Biochemist: The target is a bacterial YtfJ family protein: MKHLVLTLALLPTLALAHNIKESAQVPLVNISDKGELVLKEKEISYQPWQSKVLAGKVFLIQHIAGRSSAKELNAPMIEAIKAAKLPHDKYQTVTIINSNDAIWGTSGFVKSSAEDSKKEFPWSAMVLDAKGMARNAWDLAPESSAIILLDKEGKVLFAKDGQLDANNIATVMGLIKSHL

The starting nanobody, numbered sequentially along its chain, is: QVQLVESGGGLVQAGGSLRLACIASGRTLSKYYMAWFRQAPGKEREFVAAITKSGDSTYYGESVKGRFTISRDNAKNTVYLQMNRLKPEDTAVYFCAALRDGFIDPGSNQNADFWGQGTQVTVSS

Backbone model:
């Protein structure tokens, strides 16, 4: 009598970690629904955006779900950036808002909030991602926030999917200042 | 300090209607996403409704959707909550709030910058 020993078949599927690798470019992504916010004389329009434009400056990418909890998750990182008053010719924050991951029925609020932010900070890049293209291309967690720092050549200096602690923020700020 | 003052609360029988108003002084409400919250005794504060700066978009909690209407009159610096077909479960203190931004997340802590003192609504059976 032979007992069937094949009882160890299904492990839980591990959540995918992000696929952003230090010293490499971020995976290519194109966002055209809705794309990058363009402000001209108080009017907002949208244009296609591609991740390949992320060179020539130090870039900090904030990718957030269009939810209050996701935006707040890395608010301390963004406050540190604002306080540092970095030179706009050498540094740029790029905010990608994943409105595909907003609460159902709130897309008008997400869009309005992105437009307000662009009007308040016209020098920063704002991208509205209605299809979740960046989240999928970068294997980012849903309902969350990620911080990605790039050097002037577009190579990753730092990446974290989730909340940054004080040590992470200090590391990111040090990397920014040393690569300007 | 922002001064948000709610009014229009009171006692009403089930099936009745009330209209709440939220008036600000010292600040222009048109610069804020506005919301109503409520808190019944012994319960956590519950999201009720939100409205964009222009009033062109609104969002409602599931328990009030179809019965309550949020609106605003920016010329009068006022936000309203029309409450129809009231139920005893609607009994609570109602607060208006100015939101930090337009990112709505009723299933987590709301990020309101400032709050009114609240107005009592009591719905009798």
């Amino acid at each position: 009598m032979k007992h069937l020993v094949l009882t160890l078949a299904l492990l839980p599927t591990l959540a995918l970690a992000h696929n952003i690798k230090e010293s490499a470019q971020v995976p290519l992504v194109n966002i055209s629904d809705k794309g990058e916010l363009v402000l001209k004389e108080k009017e907002i329009s949208y244009q296609p955006w591609q991740s390949k434009v992320l060179a020539g400056k130090v870039f900090l990418i904030q990718h957030i779900a269009g939810r209050s909890s996701a935006k707040e998750l890395n608010a301390p990182m963004i406050e540190a950036i604002k306080a540092a008053k970095l030179p706009h010719d050498k540094y740029q924050t790029v905010t990608i808002i994943n409105s595909n991951d907003a609460i159902w029925g709130t897309s008008g609020f997400v869009k309005s909030s992105a437009e307000d932010s662009k009007k308040e900070f016209p020098w920063s890049a704002m991208v509205l991602d209605a299809k979740g293209m960046a989240r999928n291309a970068w294997d980012l967690a849903p309902e969350s926030s990620a911080i990605i720092l790039l050097d002037k050549e577009g190579k990753v200096l730092f990446a974290k999917d989730g909340q940054l602690d004080a040590n992470n923020i200090a590391t990111v700020m040090g990397l920014i200042k040393s690569h300007l | 300090q922002v001064q948000l003052v709610e009014s229009g609360g009171g006692l009403v029988q089930a099936g009745g209607s009330l209209r709440l108003a939220c008036i600000a002084s010292g600040r222009t409400l048109s610069k804020y996403y506005m919301a109503w919250f409520r808190q019944a005794p012994g319960k956590e504060r519950e999201f009720v409704a939100a409205i964009t700066k222009s009033g062109d978009s609104t969002y409602y909690g599931e328990s009030v959707k179809g019965r309550f209407t949020i609106s605003r009159d920016n010329a009068k610096n006022t936000v309203y909550l029309q409450m129809n077909r009231l139920k005893p479960e609607d009994t609570a203190v109602y607060f208006c709030a100015a939101l930090r931004d337009g990112f709505i997340d009723p299933g987590s802590n709301q990020n309101a910058d400032f709050w009114g003192q609240g107005t009592q609504v009591t719905v009798s059976s």

Structural biologist: All the structures and binding outcomes here come from computation, and none is a measurement.

Biochemist: The first step takes the nanobody's Ser57 to Ile, in CDR2. Is the variant predicted to hold the target as well as before?

Structural biologist: Yes, and even better. Ser57 rests against the target's Phe109, while Ile reaches Gly108 too. A branched hydrocarbon probably covers the aromatic ring and the exposed helix surface beside it better than a small hydroxyl. This becomes the current lead.

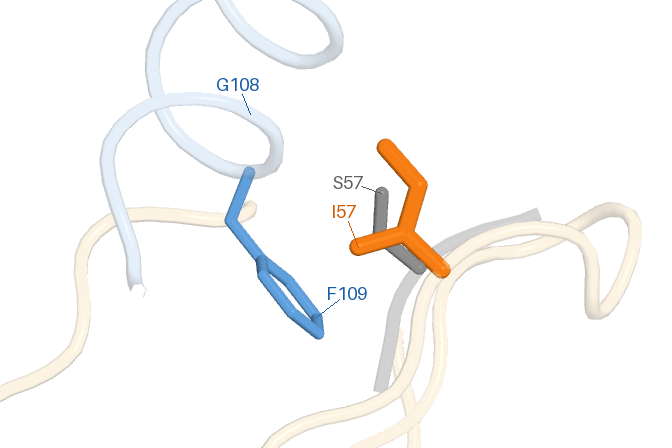
Ser57 to Ile beside Gly108 and Phe109, with the old side chain gray, the new one orange and target residues blue. These views use one predicted model apiece and draw its polar contacts as dashes; the description keeps to bonds found in a majority of the models.

Biochemist: Next come Tyr33 to Asn in CDR1, Ile51 to Phe in CDR2 and Asp105 to Lys in CDR3. Better or worse predicted binding than the current lead?

Structural biologist: Far worse, with no reliable complex. In the current lead, Tyr33 lies against the target's Phe109 and hydrogen-bonds to Ser112, Ser113 and Asp116, while Asp105 hydrogen-bonds to target Ser69. Asn is probably too short, and Lys reverses the charge. Ile51 only grazes Phe109, but I can't apportion blame.

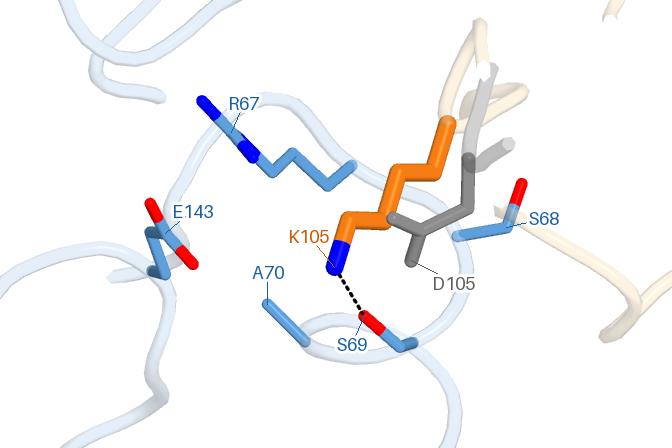
Asp105 to Lys near target Arg67, Ser68, Ser69 and Ala70.

Biochemist: What's the predicted effect of Ala50 to Ser, in CDR2?

Structural biologist: Negative, and strongly so. Ala50's methyl touches the target's Phe109, and with Ser no trustworthy arrangement emerges. Burying a hydroxyl without a hydrogen-bond partner may be costly, which suggests a snug, nonpolar spot.

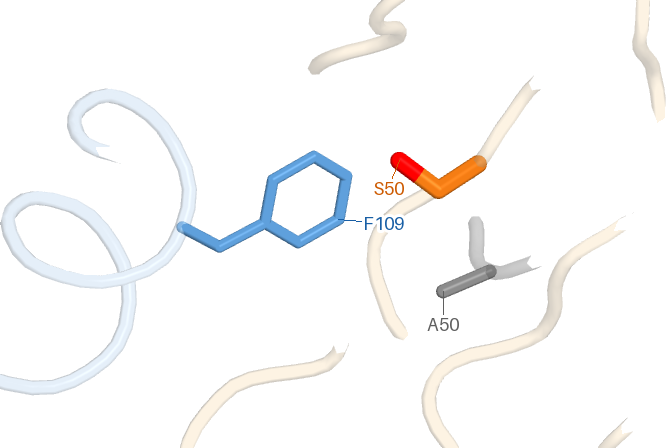
Ala50 to Ser beside target Phe109.

Biochemist: What's the likely effect of Thr52 to Val, also in CDR2?

Structural biologist: Likely no real change in binding. The two have similar shapes and both sit against the target's Phe109, so the hydroxyl seems dispensable. Elsewhere, the nanobody's Asn111 loses hydrogen bonding to target Ser68, at no evident net cost. Thr52 stays.

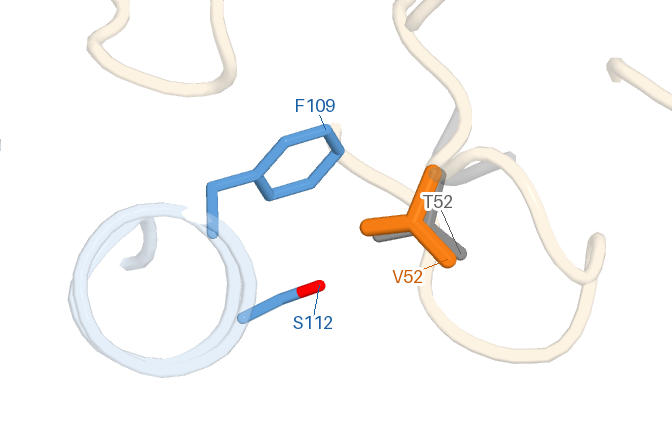
Thr52 to Val near target Phe109 and Ser112.

Biochemist: What's the net effect of Ile57 to Thr and Tyr59 to Ile in CDR2, with Asn109 to Leu in CDR3?

Structural biologist: A large predicted loss. Thr57 gives up the target's Gly108 and Ile59 gives up Gly105, although both still meet Phe109. The nanobody's Asn109 brushes target Ser68 and Ser69, whereas Leu makes no lasting contact. Its Ile104 also leaves target Thr106, and Asn111 stops hydrogen-bonding to Ser68. Smaller CDR2 side chains may loosen the whole fit.

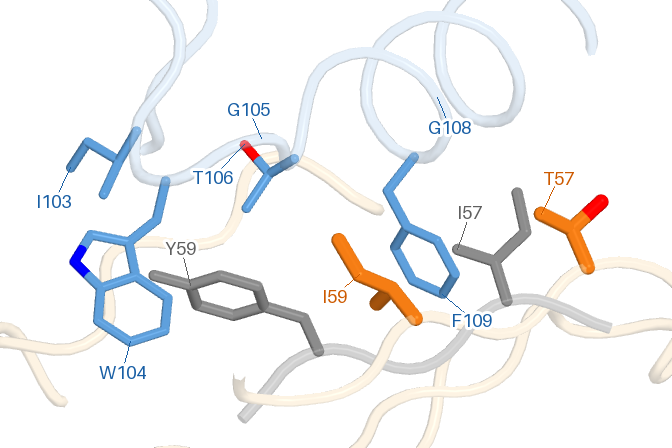
Tyr59 to Ile and Ile57 to Thr near target Gly105, Thr106, Gly108 and Phe109.

Biochemist: With Tyr33 to Thr, Ala50 to Phe and Thr52 to Gly, is the nanobody expected to hold on as well?

Structural biologist: No, far less well, and its placement is uncertain. All three original residues touch the target's Phe109. Thr probably can't span Tyr33's hydrogen bonds, Gly removes a side chain, and Phe may crowd the space Ala50 fills.

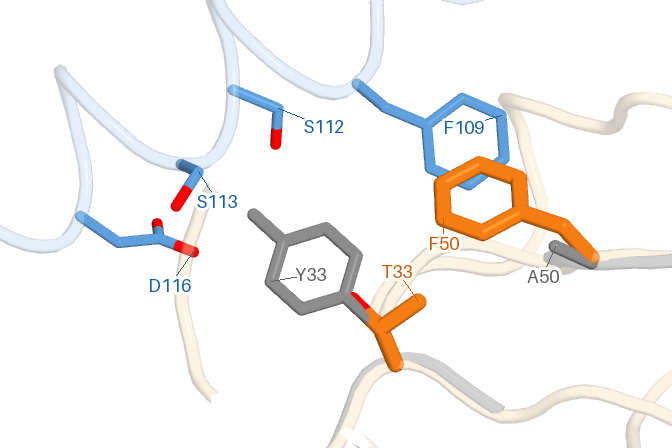
Tyr33 to Thr and Ala50 to Phe, overlaid on the earlier pose, near target Phe109, Ser112, Ser113 and Asp116.

Biochemist: Would Phe103 to Leu with Ile104 to Pro, both in CDR3, be predicted to bind better or worse?

Structural biologist: Much worse, without a credible binding mode. Phe103 nestles among the target's Ile64, Gly66, Arg67, Ser68, Lys71, Ile97, Val110 and Ser113, and Ile104 lies by Thr106. Leu may underfill that pocket, or Pro may distort the loop that reaches into it.

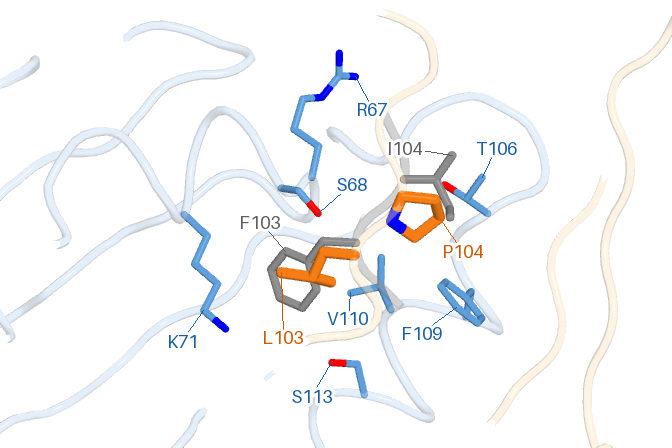
Phe103 to Leu and Ile104 to Pro near target Arg67, Lys71, Thr106 and Val110.

Biochemist: Now Ala50 to Tyr, Gly102 to Asn in CDR3, and Ile104 to Tyr. The predicted effect, briefly?

Structural biologist: Strongly negative. No dependable complex appears. Gly102's backbone hydrogen-bonds to the target's Ser113, a close approach that may leave no room for a side chain. The tyrosines also add bulk where Ala50 meets target Phe109 and Ile104 meets Thr106.

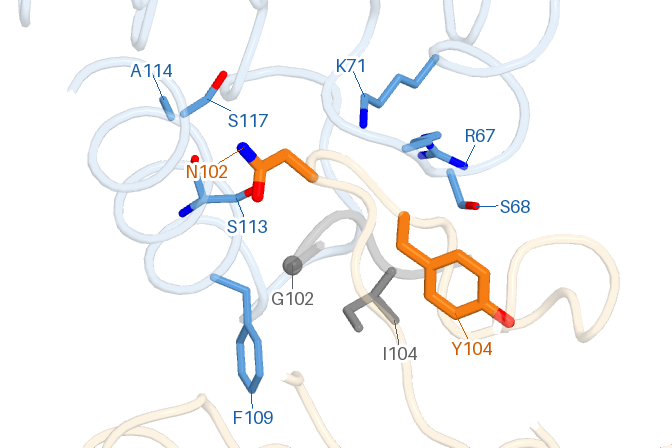
Ile104 to Tyr and Gly102 to Asn, overlaid on the earlier pose, near target Ser68, Phe109 and Ser113.

Biochemist: What's likely to follow from Asp101 to Thr and Pro106 to Lys, in CDR3?

Structural biologist: Likely a gain in binding. Thr101 still leans on the target's Lys71, though Asp's salt bridge is gone. Lys106 only skims target Ile103, which Pro sits against, and the nanobody's Asp105 gains a hydrogen bond to target Ser68's backbone. Perhaps the loop settles better, or less negative charge near target Glu72 helps. Both replacements enter the current lead.

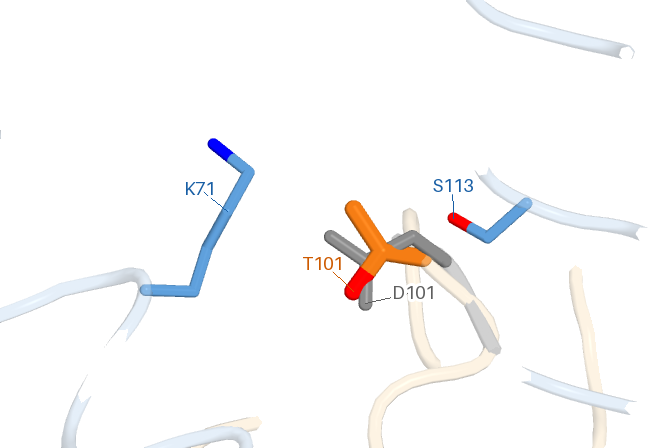
Asp101 to Thr near target Lys71 and Ser113.

Biochemist: And the net result of Lys106 to Ile with Asn111 to Phe, again in CDR3?

Structural biologist: No net effect is predicted. Ile106 is as marginal against the target's Ile103 as Lys is. Phe111 keeps the backbone hydrogen bond to target Ser68 and the contact with Glu72, and adds Ser69, without apparent benefit. The current lead is unchanged.

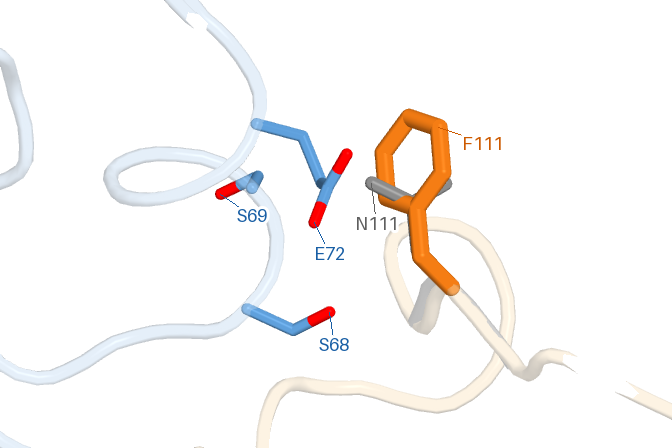
Asn111 to Phe near target Ser68, Ser69 and Glu72.

Biochemist: Does the modelled grip hold up with Thr52 to His and Phe103 to Tyr?

Structural biologist: No, it holds less well. His52 trades contact with the target's Phe109 for a hydrogen bond to Asp116, and the nanobody's Tyr33 loses target Ser112. Tyr103 stays at the pocket but no longer reaches Ile64, Gly66 or Ile97. Its hydroxyl may suit that greasy floor poorly, though His52 could share the blame.

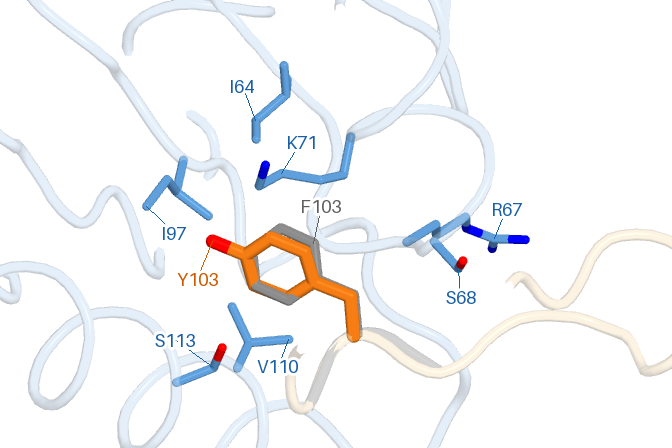
Phe103 to Tyr among target Ile64, Lys71, Ile97 and Val110.

Biochemist: Take Tyr32 to Phe in CDR1, with Arg100 to Lys and Asn111 to Phe in CDR3. Better or worse in the predictions?

Structural biologist: Better, and all three join the current lead. Positions 32 and 100 have no persistent target contact in either version. Phe111, like Asn, touches the target's Glu72 and hydrogen-bonds through its backbone to Ser68. The contacts don't explain this gain, and Phe111 brings none when paired with Ile106.

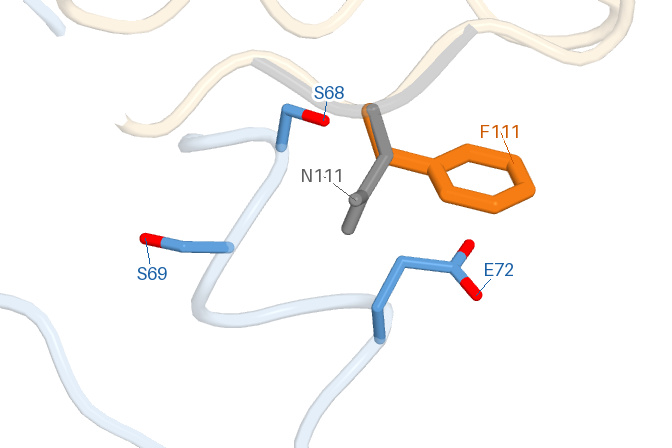
Asn111 to Phe beside target Ser68, Ser69 and Glu72.

Biochemist: In short, what's the expected effect of Tyr33 to Trp, Asp105 to Thr and Phe111 to Ser?

Structural biologist: Very negative, with no convincing docking. Trp lacks Tyr33's hydroxyl for the target's Ser112 and Asp116. Thr lacks Asp105's carboxylate, well suited to accepting hydrogen bonds around target Ser68 and Ser69. Ser111 offers less surface to Glu72. Any of these could contribute.

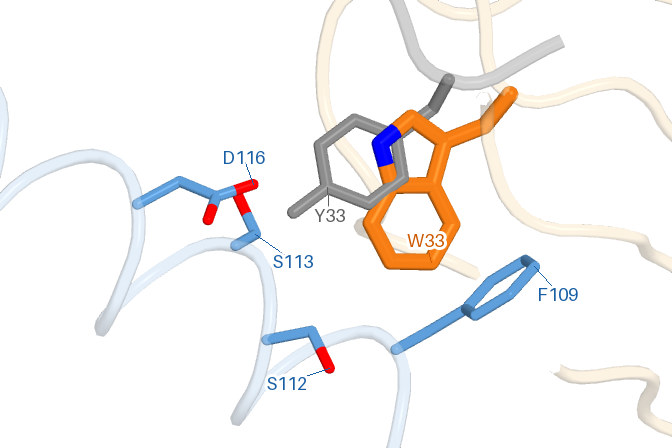
Tyr33 to Trp near target Phe109, Ser112, Ser113 and Asp116.

Biochemist: What's the likely effect of Thr52 to Val, Ile57 to Leu and Phe103 to Pro?

Structural biologist: Likely a large loss in binding, and the complex is unresolved. Val52 alone is tolerated in an earlier design, and Leu57 keeps a hydrocarbon for the target's Gly108 and Phe109. I therefore suspect Pro103, which can hardly fill Phe's pocket, but it isn't tested alone.

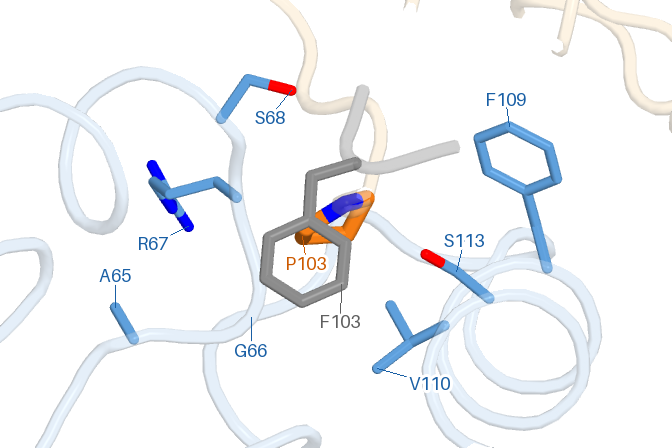
Phe103 to Pro near target Gly66, Arg67, Val110 and Ser113.

Biochemist: On balance, what comes of Thr58 to Pro in CDR2 and Ile104 to Glu?

Structural biologist: A large net loss in predicted binding, with no settled placement. Thr58 hardly meets the target's Phe109, but Pro could disturb the strand carrying its neighbours Ile57 and Tyr59. Glu would put a charge where Ile104 makes nonpolar contact with target Thr106.

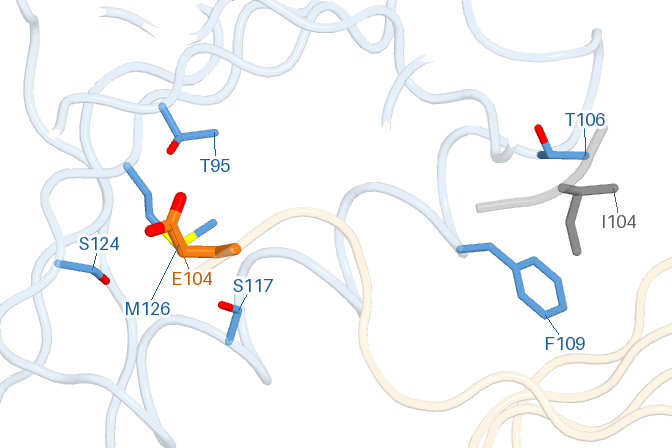
Ile104 to Glu, overlaid on the earlier pose, near target Thr106 and Phe109.

Biochemist: With Ala50 to Met and Ile104 to Tyr, is the hold predicted to be as good?

Structural biologist: No, it is far weaker. Met50 still touches the target's Phe109. Tyr104 keeps target Thr106 and adds Ile103 and a backbone hydrogen bond with Ser68. The nanobody's Lys106 and Asn109 also gain contacts, while its Tyr59 loses a hydrogen bond to target Trp104's backbone. The extra bulk may force a poorer fit, so new contacts can mislead.

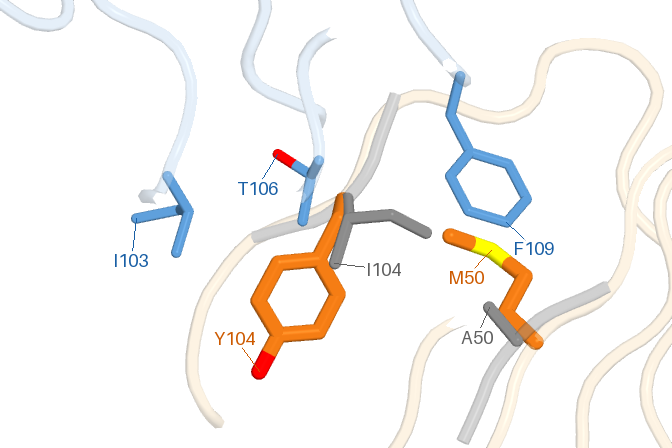
Ile104 to Tyr and Ala50 to Met near target Ile103, Thr106 and Phe109.

Biochemist: Would Tyr33 to Phe, Ile51 to Gly and Gly102 to Ser give better or worse modelled binding?

Structural biologist: Far worse, and no position on the target is convincing. Phe33 drops the hydroxyl that bonds to the target's Ser112 and Asp116. Ser102 may crowd the backbone contact with target Ser113. Ile51 scarcely reaches Phe109, but Gly there could destabilize CDR2.

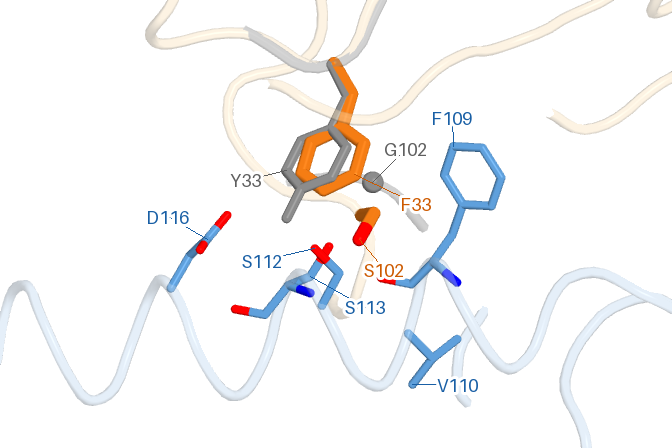
Tyr33 to Phe and Gly102 to Ser, overlaid on the earlier pose, near target Ser112, Ser113 and Asp116.

Biochemist: And Tyr33 to Phe with Ile51 to Gln and Gly102 to Leu, as predicted?

Structural biologist: Negative, heavily, and without a reliable structure. The same hydroxyl is missing, Leu102 puts more bulk by the target's Ser113, and Gln51 makes a hydrophobic position polar. Since these positions again change together, their effects can't be separated.

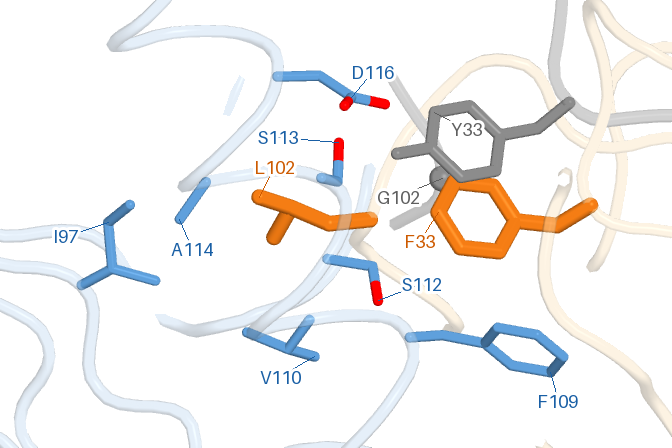
Tyr33 to Phe and Gly102 to Leu near target Phe109, Ser112, Ser113 and Asp116.

Biochemist: Which design comes out best overall?

Structural biologist: The one carrying Tyr32 to Phe, Ser57 to Ile, Arg100 to Lys, Asp101 to Thr, Pro106 to Lys and Asn111 to Phe. It is predicted to bind far better than the start, with a confidently modelled interface.

Its sequence is: QVQLVESGGGLVQAGGSLRLACIASGRTLSKFYMAWFRQAPGKEREFVAAITKSGDITYYGESVKGRFTISRDNAKNTVYLQMNRLKPEDTAVYFCAALKTGFIDKGSNQFADFWGQGTQVTVSS

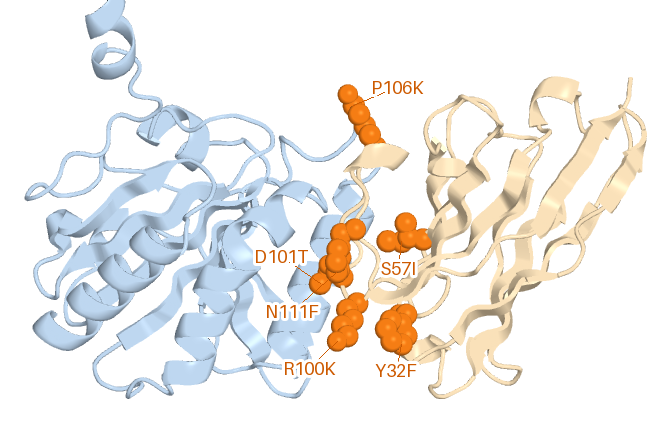
The final complex, target pale blue and nanobody pale orange, with side chains that differ from the start as orange spheres.

Biochemist: So what does this target want from a binder?

Structural biologist: The predictions favor surrounding the target's Phe109 with a small Ala50, Thr or Val at 52, a hydrophobic Ile57 and the rings of Tyr33 and Tyr59. They favor Phe103 in the pocket lined by target Ile64, Ile97 and Val110, flanked by the nanobody's Gly102 and Ile104. The polar anchors are Tyr33 to target Ser112, Ser113 and Asp116, Lys53 to Asp116, and Asp105 to Ser68 and Ser69. A salt bridge from position 101 to target Lys71 seems unnecessary.

They disfavor polarity or bulk at nanobody position 50, and replacing Tyr33, Gly102, Phe103, Ile104 or Asp105. Of those warnings, only Ala50 to Ser is tested alone, and the rest are inferred from combined replacements.